The surface of the chemotaxis protein CheY from Rhodobacterales that the binder covered consisted mainly of one face of a helix near the N-terminus and an adjacent loop leading into the last helix. The binder was a nanobody of 121 residues, numbered sequentially rather than by an antibody scheme. All structures and binding effects were computed, and none was measured.

Target sequence: MADILVIEDEDNIATALDFLLTRDGHRHDRIATGRGAVDRIRQTRPDLVLLDVMLPEVSGYQIVQDVRADPDLAGVRVLMMTARGSVVERRKGLALGADGFIAKPFELAELRAEMARLLS

Starting binder sequence: EVKLVESGGGLVQPGGSLRLSCAASGRTSNILEMGWYRQTPGKQRDLVAGILSGVIIDYGDSVKGRFTISRDNTKNTVYLQMNSLKPEDTAVYYCAAIRLLGTVLDPIEYWGQGTQVTVSS

A model of the two together, with the target as the first chain:
Amino acid sequence: MADILVIEDEDNIATALDFLLTRDGHRHDRIATGRGAVDRIRQTRPDLVLLDVMLPEVSGYQIVQDVRADPDLAGVRVLMMTARGSVVERRKGLALGADGFIAKPFELAELRAEMARLLS
Amino acid sequence: EVKLVESGGGLVQPGGSLRLSCAASGRTSNILEMGWYRQTPGKQRDLVAGILSGVIIDYGDSVKGRFTISRDNTKNTVYLQMNSLKPEDTAVYYCAAIRLLGTVLDPIEYWGQGTQVTVSS
């Protein structure tokens, strides 16, 4: 069991993640915008953030950069998700400090393997 | 209520391919998952492949790498491409959909009538 924060603006994807995280027994919560996301991470200190790149107002890239710039948040793992995971997008996310990167559409087994790796 | 109509089953030789289709109609809003299950006599239905919200894909271990699920984003239709078929893939294949009644704790399952796939050695 882990504390998961989902940052995803598309309701249908967030609902699918809610279903899967509930079934896997994780505590989780969701926000639908990048605005205030870093403040929320500081307040709740999740074990893992599932972070969409394309968010309203503040991008997922900016959130990763801000989390990694804060030494108090060094324990927070970040798995980025994107609809079109190009080599460029993956390289940028990892360079900014993301702990993992997954391209949509993705297999459930891939998500579970990345989450297990990051939560270990 | 959701109605599911399968097509594409049949008889094929080992190593062959088939493509199954499943069209959903009716109250198709809030369909969380569409996918395929299969059943042999005397056994429970096993997951073959599922796709949640068009984005997250789940495969049964025995079909991974051989079968591919896909969805037509402009239709409520899912497809199962079955390659490298083996005699043990012989089963009735059912299309299934999961719709939520309000929360993720209240799923409703809908099932098609099933289509027979027979892989003859």

The binder's second complementarity-determining region (CDR2) formed backbone hydrogen bonds with target F106 and L108, while framework K64 made a salt bridge with target E107. Side chains from all three CDRs met the helix. Each candidate was compared with the parent sequence, the best design up to that point. Substituted residues always belonged to the binder.

## Candidate 1

In V55→Y/V104→W, the original V55 touched target I13 and K104 and bonded to the F106 backbone, while V104 lay against target D18, F19 and T22. The prediction indicated a large loss in affinity. No reliable binding geometry emerged, perhaps because aromatic rings overfilled one or both valine sites.

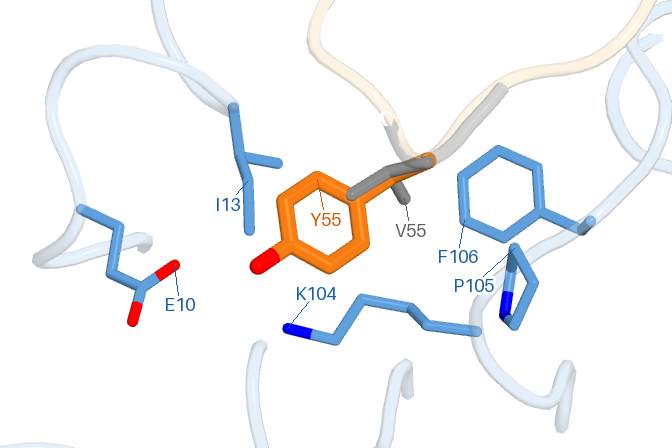
V55→Y beside target E10, I13, K104, P105 and F106, with the old side chain gray, the new one orange and target residues blue. Dashes in these pictures mark polar contacts in a single prediction; only those that persist from model to model count as bonds in the text.

## Candidate 2

S53→A/V104→D replaced a serine hydrogen-bonded to the backbone of target N12, along with the valine on the helix. This form was predicted to grip the target less tightly. Its placement was uncertain, but an aspartate near target D18 may have been repelled.

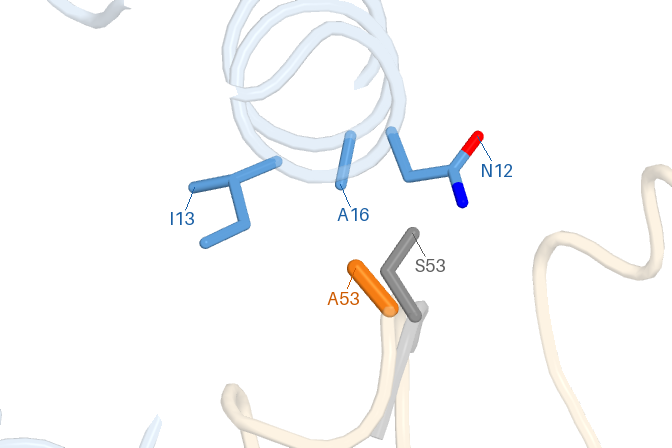
S53→A beside target N12, I13 and A16.

## Candidate 3

The substitution Y59→R replaced a ring resting against target E107. The modelled hold was far looser. No dependable complex was obtained. Although arginine could pair with glutamate, nearby target R23 and R112 may have made a positive charge unfavorable.

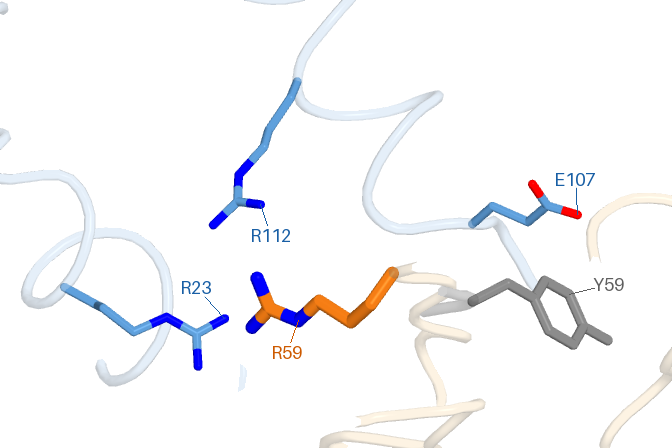
Y59→R laid onto the parent's pose, near target R23, E107 and R112.

## Candidate 4

L32→M/S53→W/I56→V altered the leucine on target T15, A16 and F19, the serine at target N12, and the isoleucine on target L20, F106 and L108. According to the prediction, the binder became much worse at holding the target. Its contacts could not be assigned; crowding by tryptophan and reduced packing by valine were both plausible causes.

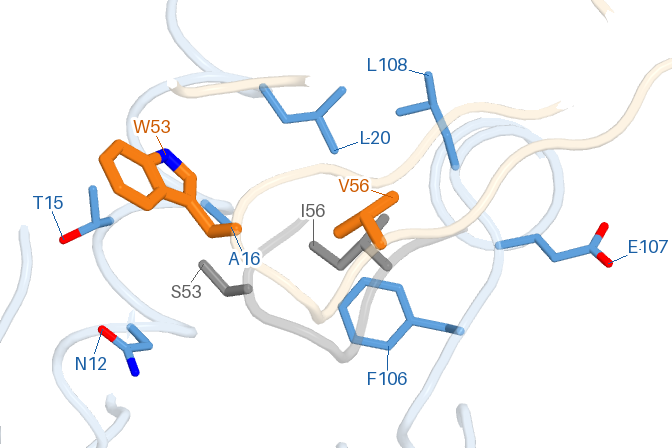
I56→V and S53→W among target N12, A16, L20, F106 and L108.

## Candidate 5

I57→K changed the residue whose backbone paired with target F106 and L108. The computed result was a steep fall in affinity. No clear pose was found. Lysine retained the same backbone groups, so the branched isoleucine may have mattered by supporting an extended strand.

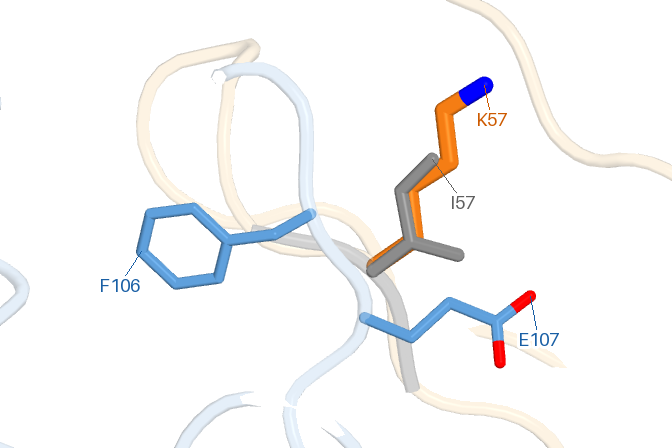
I57→K beside target F106 and E107.

## Candidate 6

L52→I/I56→V reshaped the leucine on target A16 and L20 and shortened the isoleucine on target L20, F106 and L108. This form was expected to grip far less tightly. It could not be placed reliably, suggesting that packing around target L20 depended on side-chain shape as well as hydrophobicity.

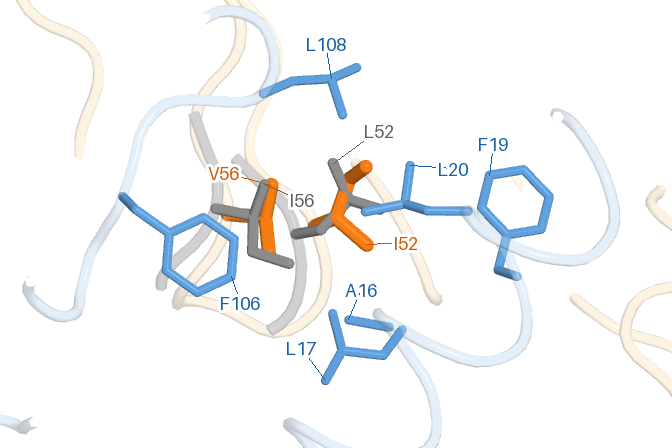
I56→V and L52→I among target A16, L20, F106 and L108.

## Candidate 7

L32→S/I57→V/V104→I changed two residues touching target F19 and, at position 57, one paired with the target backbone. The predicted hold loosened greatly. The interface was left undefined, and loss of the nonpolar leucine was only one possible explanation.

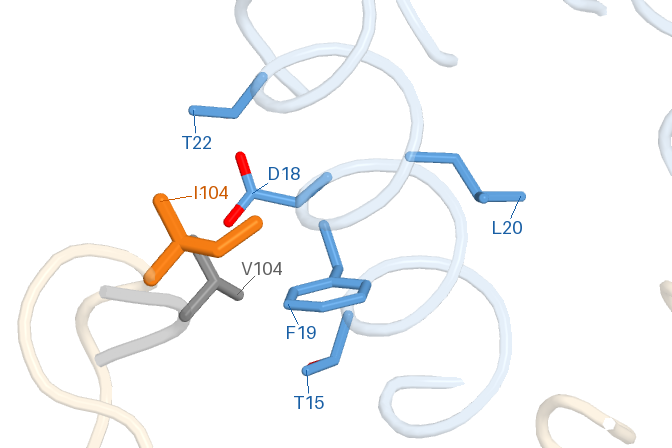
V104→I beside target D18, F19 and T22.

## Candidate 8

In L52→I/I98→L/L105→T, the original L52 met target A16 and L20, I98 had no persistent partner, and L105 grazed target T22. The calculation made this binder much worse at holding CheY. No trustworthy arrangement resulted, and the recurrence of L52→I cast suspicion on it without isolating it.

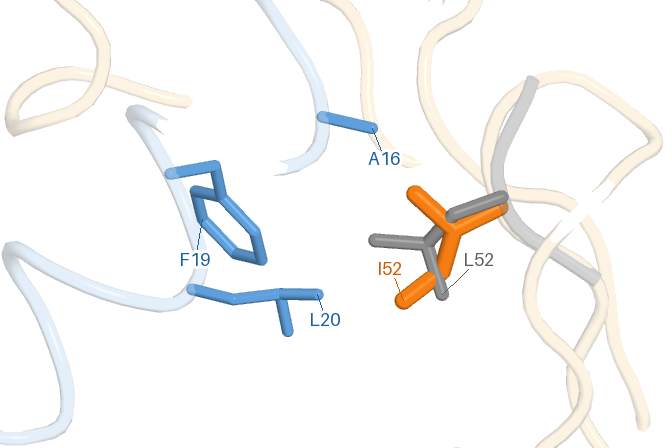
L52→I beside target A16, F19 and L20.

## Candidate 9

S29→F/L52→I replaced a serine lacking stable target contacts and the leucine on target A16 and L20. A large loss in affinity was predicted. The pose was again unresolved, consistent with position 52 tolerating a branch near the backbone poorly, although the phenylalanine could also have contributed.

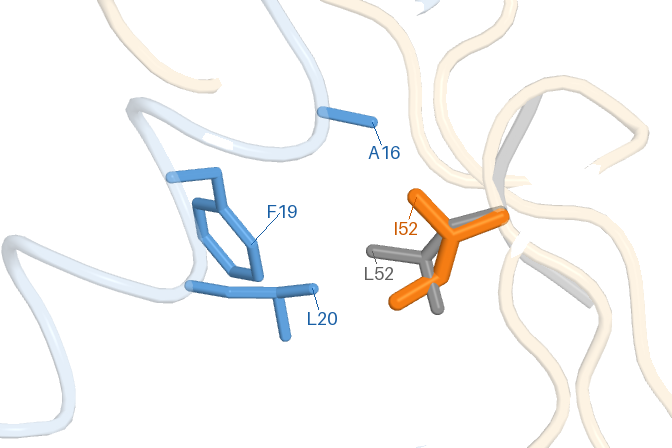
L52→I with target A16, F19 and L20.

## Candidate 10

S53→N/V55→T/D58→F affected residues touching target N12, target I13 and K104, and target L108, respectively. In the model, this form gripped much less tightly. No contacts could be trusted, though a hydroxyl beside the nonpolar target I13 may have been costly.

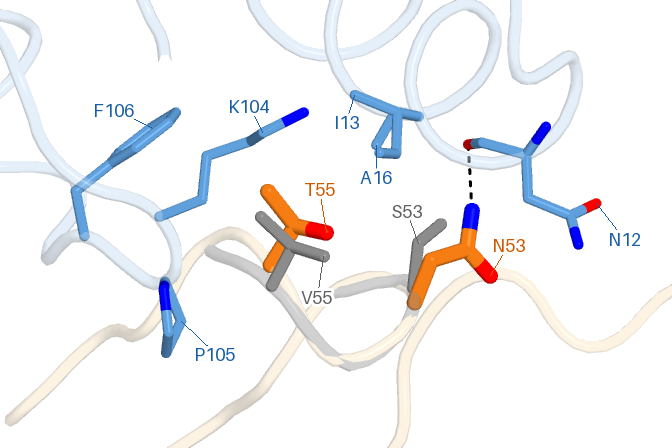
V55→T and S53→N near target N12, I13, K104 and F106.

## Candidate 11

I56→M/I57→L replaced both isoleucines at target F106 and L108, the first engaged through packing and the second through backbone bonds. The computed hold was far weaker. The binder found no definite position, possibly because removing two β-branched residues destabilized the pairing strand.

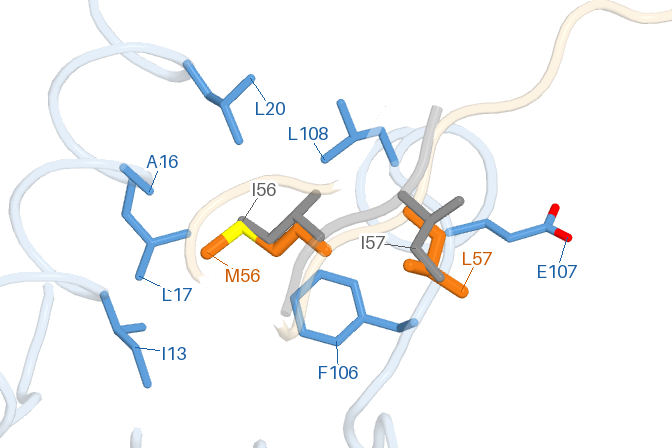
I56→M and I57→L near target L20, F106, E107 and L108.

## Candidate 12

S53→G removed the side chain of the serine that touched and hydrogen-bonded to target N12. According to the prediction, the binder became better at holding the target, and this candidate became the parent sequence. G53 bonded to target N12 through its backbone, binder V55 gained contact with target P105, and binder L52 lost contact with target A16. Glycine's wider range of backbone angles may have let the CDR2 turn settle more comfortably.

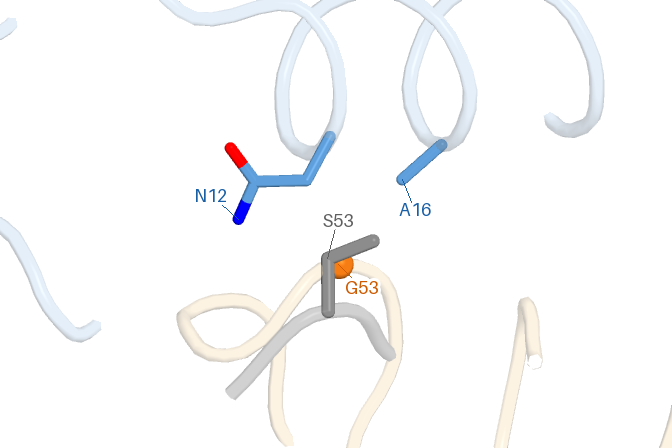
S53→G beside target N12 and A16.

## Candidate 13

L32→T/I56→F/V104→W changed the leucine on target A16 and F19, the isoleucine among target L17, L20, F106 and L108, and the valine on target D18, F19 and T22. The expected effect was a large drop in affinity. No credible complex formed in the model; either aromatic residue may have been too bulky, or threonine too small and polar.

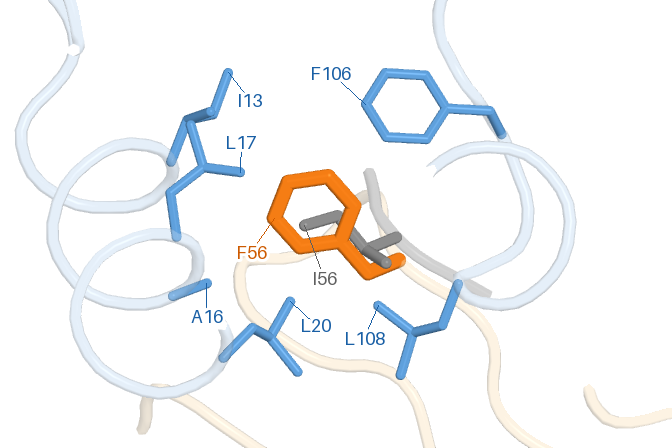
I56→F among target L17, L20, F106 and L108.

## Candidate 14

V55→L/Y59→K replaced the valine on target I13 and P105 and the tyrosine against target E107. This form was predicted to grip far less tightly. Its orientation was uncertain. The result echoed the earlier positive charge at position 59, although leucine may also have fitted poorly.

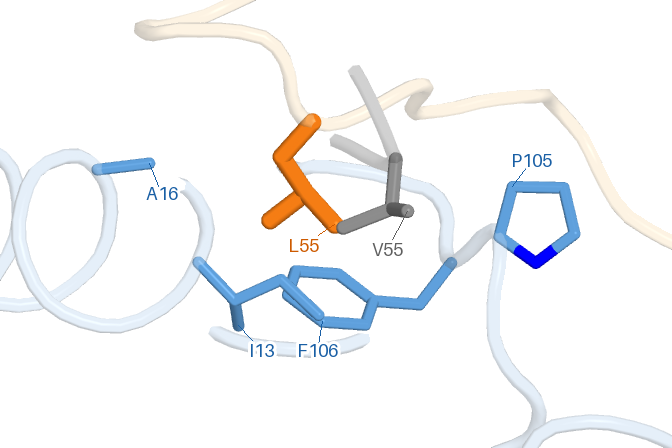
V55→L beside target I13, P105 and F106.

## Candidate 15

I98→L altered a CDR3 residue with no lasting target contact. The modelled hold was about the same, and the parent sequence was retained. Leucine likewise found no steady partner, which probably explained the neutral result, although the bond from binder G53 to target N12 disappeared.

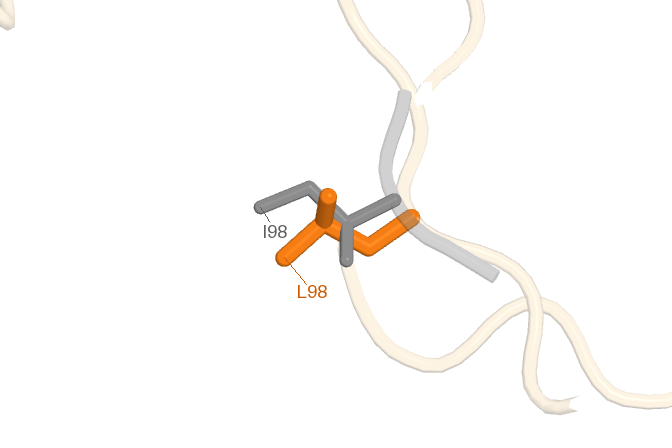
I98→L, with no target residue close enough to be drawn.

## Candidate 16

L52→M/I98→L/T103→S changed the leucine that by then lay on target F19 and L20, plus two residues without stable contacts. The prediction made the binder better at holding CheY, and all three substitutions entered the parent sequence. M52 reached target A16 as well as F19 and L20, while L98 and S103 remained unengaged. The flexible, unbranched methionine was the likeliest contributor, but it was not tested alone.

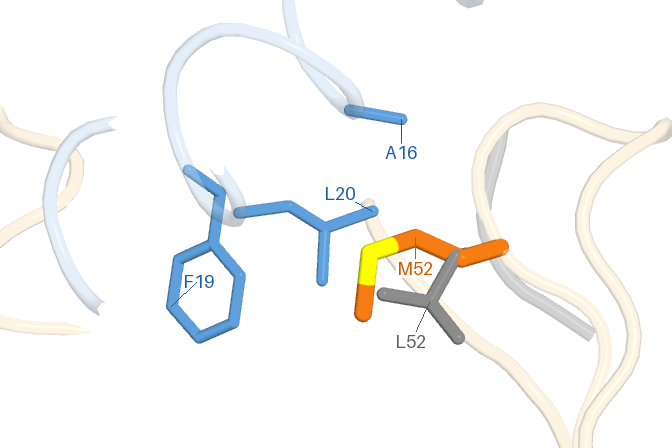
L52→M beside target A16, F19 and L20.

## Candidate 17

P107→Y/I108→R replaced a proline that only brushed target F19 and an isoleucine with no regular partner. The calculation indicated a gain in affinity, and both substitutions were kept. Binder Y107 packed against target F19 and binder L105 settled onto target T22, whereas R108 made no steady contact. Aromatic packing offered a plausible reason, though the two substitutions were not separated.

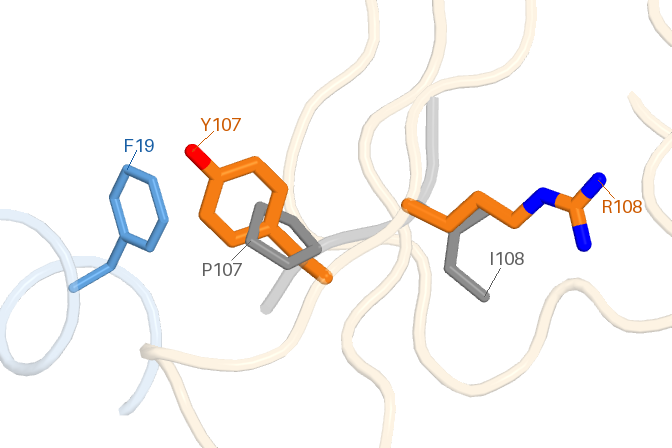
P107→Y and I108→R with target F19.

## The resulting design

Candidate 17 was the best overall and was predicted to bind far better than the starting design. It carried S53→G/L52→M/I98→L/T103→S/P107→Y/I108→R.

Final binder sequence: EVKLVESGGGLVQPGGSLRLSCAASGRTSNILEMGWYRQTPGKQRDLVAGIMGGVIIDYGDSVKGRFTISRDNTKNTVYLQMNSLKPEDTAVYYCAALRLLGSVLDYREYWGQGTQVTVSS

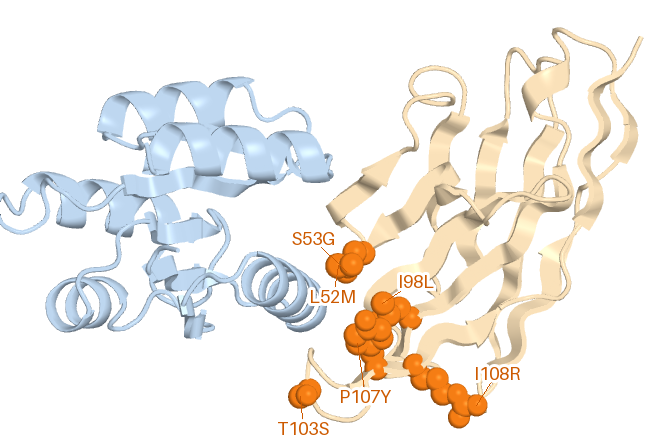
The final complex, with the target pale blue, the binder pale orange and side chains differing from the start as orange spheres.

The predictions favored a CDR2 strand of β-branched, nonpolar residues. Binder V55 and I57 supplied the backbone bonds to target F106 and L108, while I56 sat among target L17, L20, F106 and L108. Alongside them, binder D58 touched target L108 and binder K64 paired with target E107. Glycine was preferred at position 53, and methionine appeared to suit position 52. On the helix, the favored design surrounded target F19 with binder L32, M52, L98, V104 and Y107, and covered target T22 with V104 and L105.

The clearest substitutions to avoid were lysine at 57 and arginine at 59, each predicted to be very damaging alone. Isoleucine at 52, aromatic residues at 53, 55, 56 or 104, and small polar residues at 32 also accompanied large predicted losses, but only in combination with other changes, so their individual costs remained uncertain.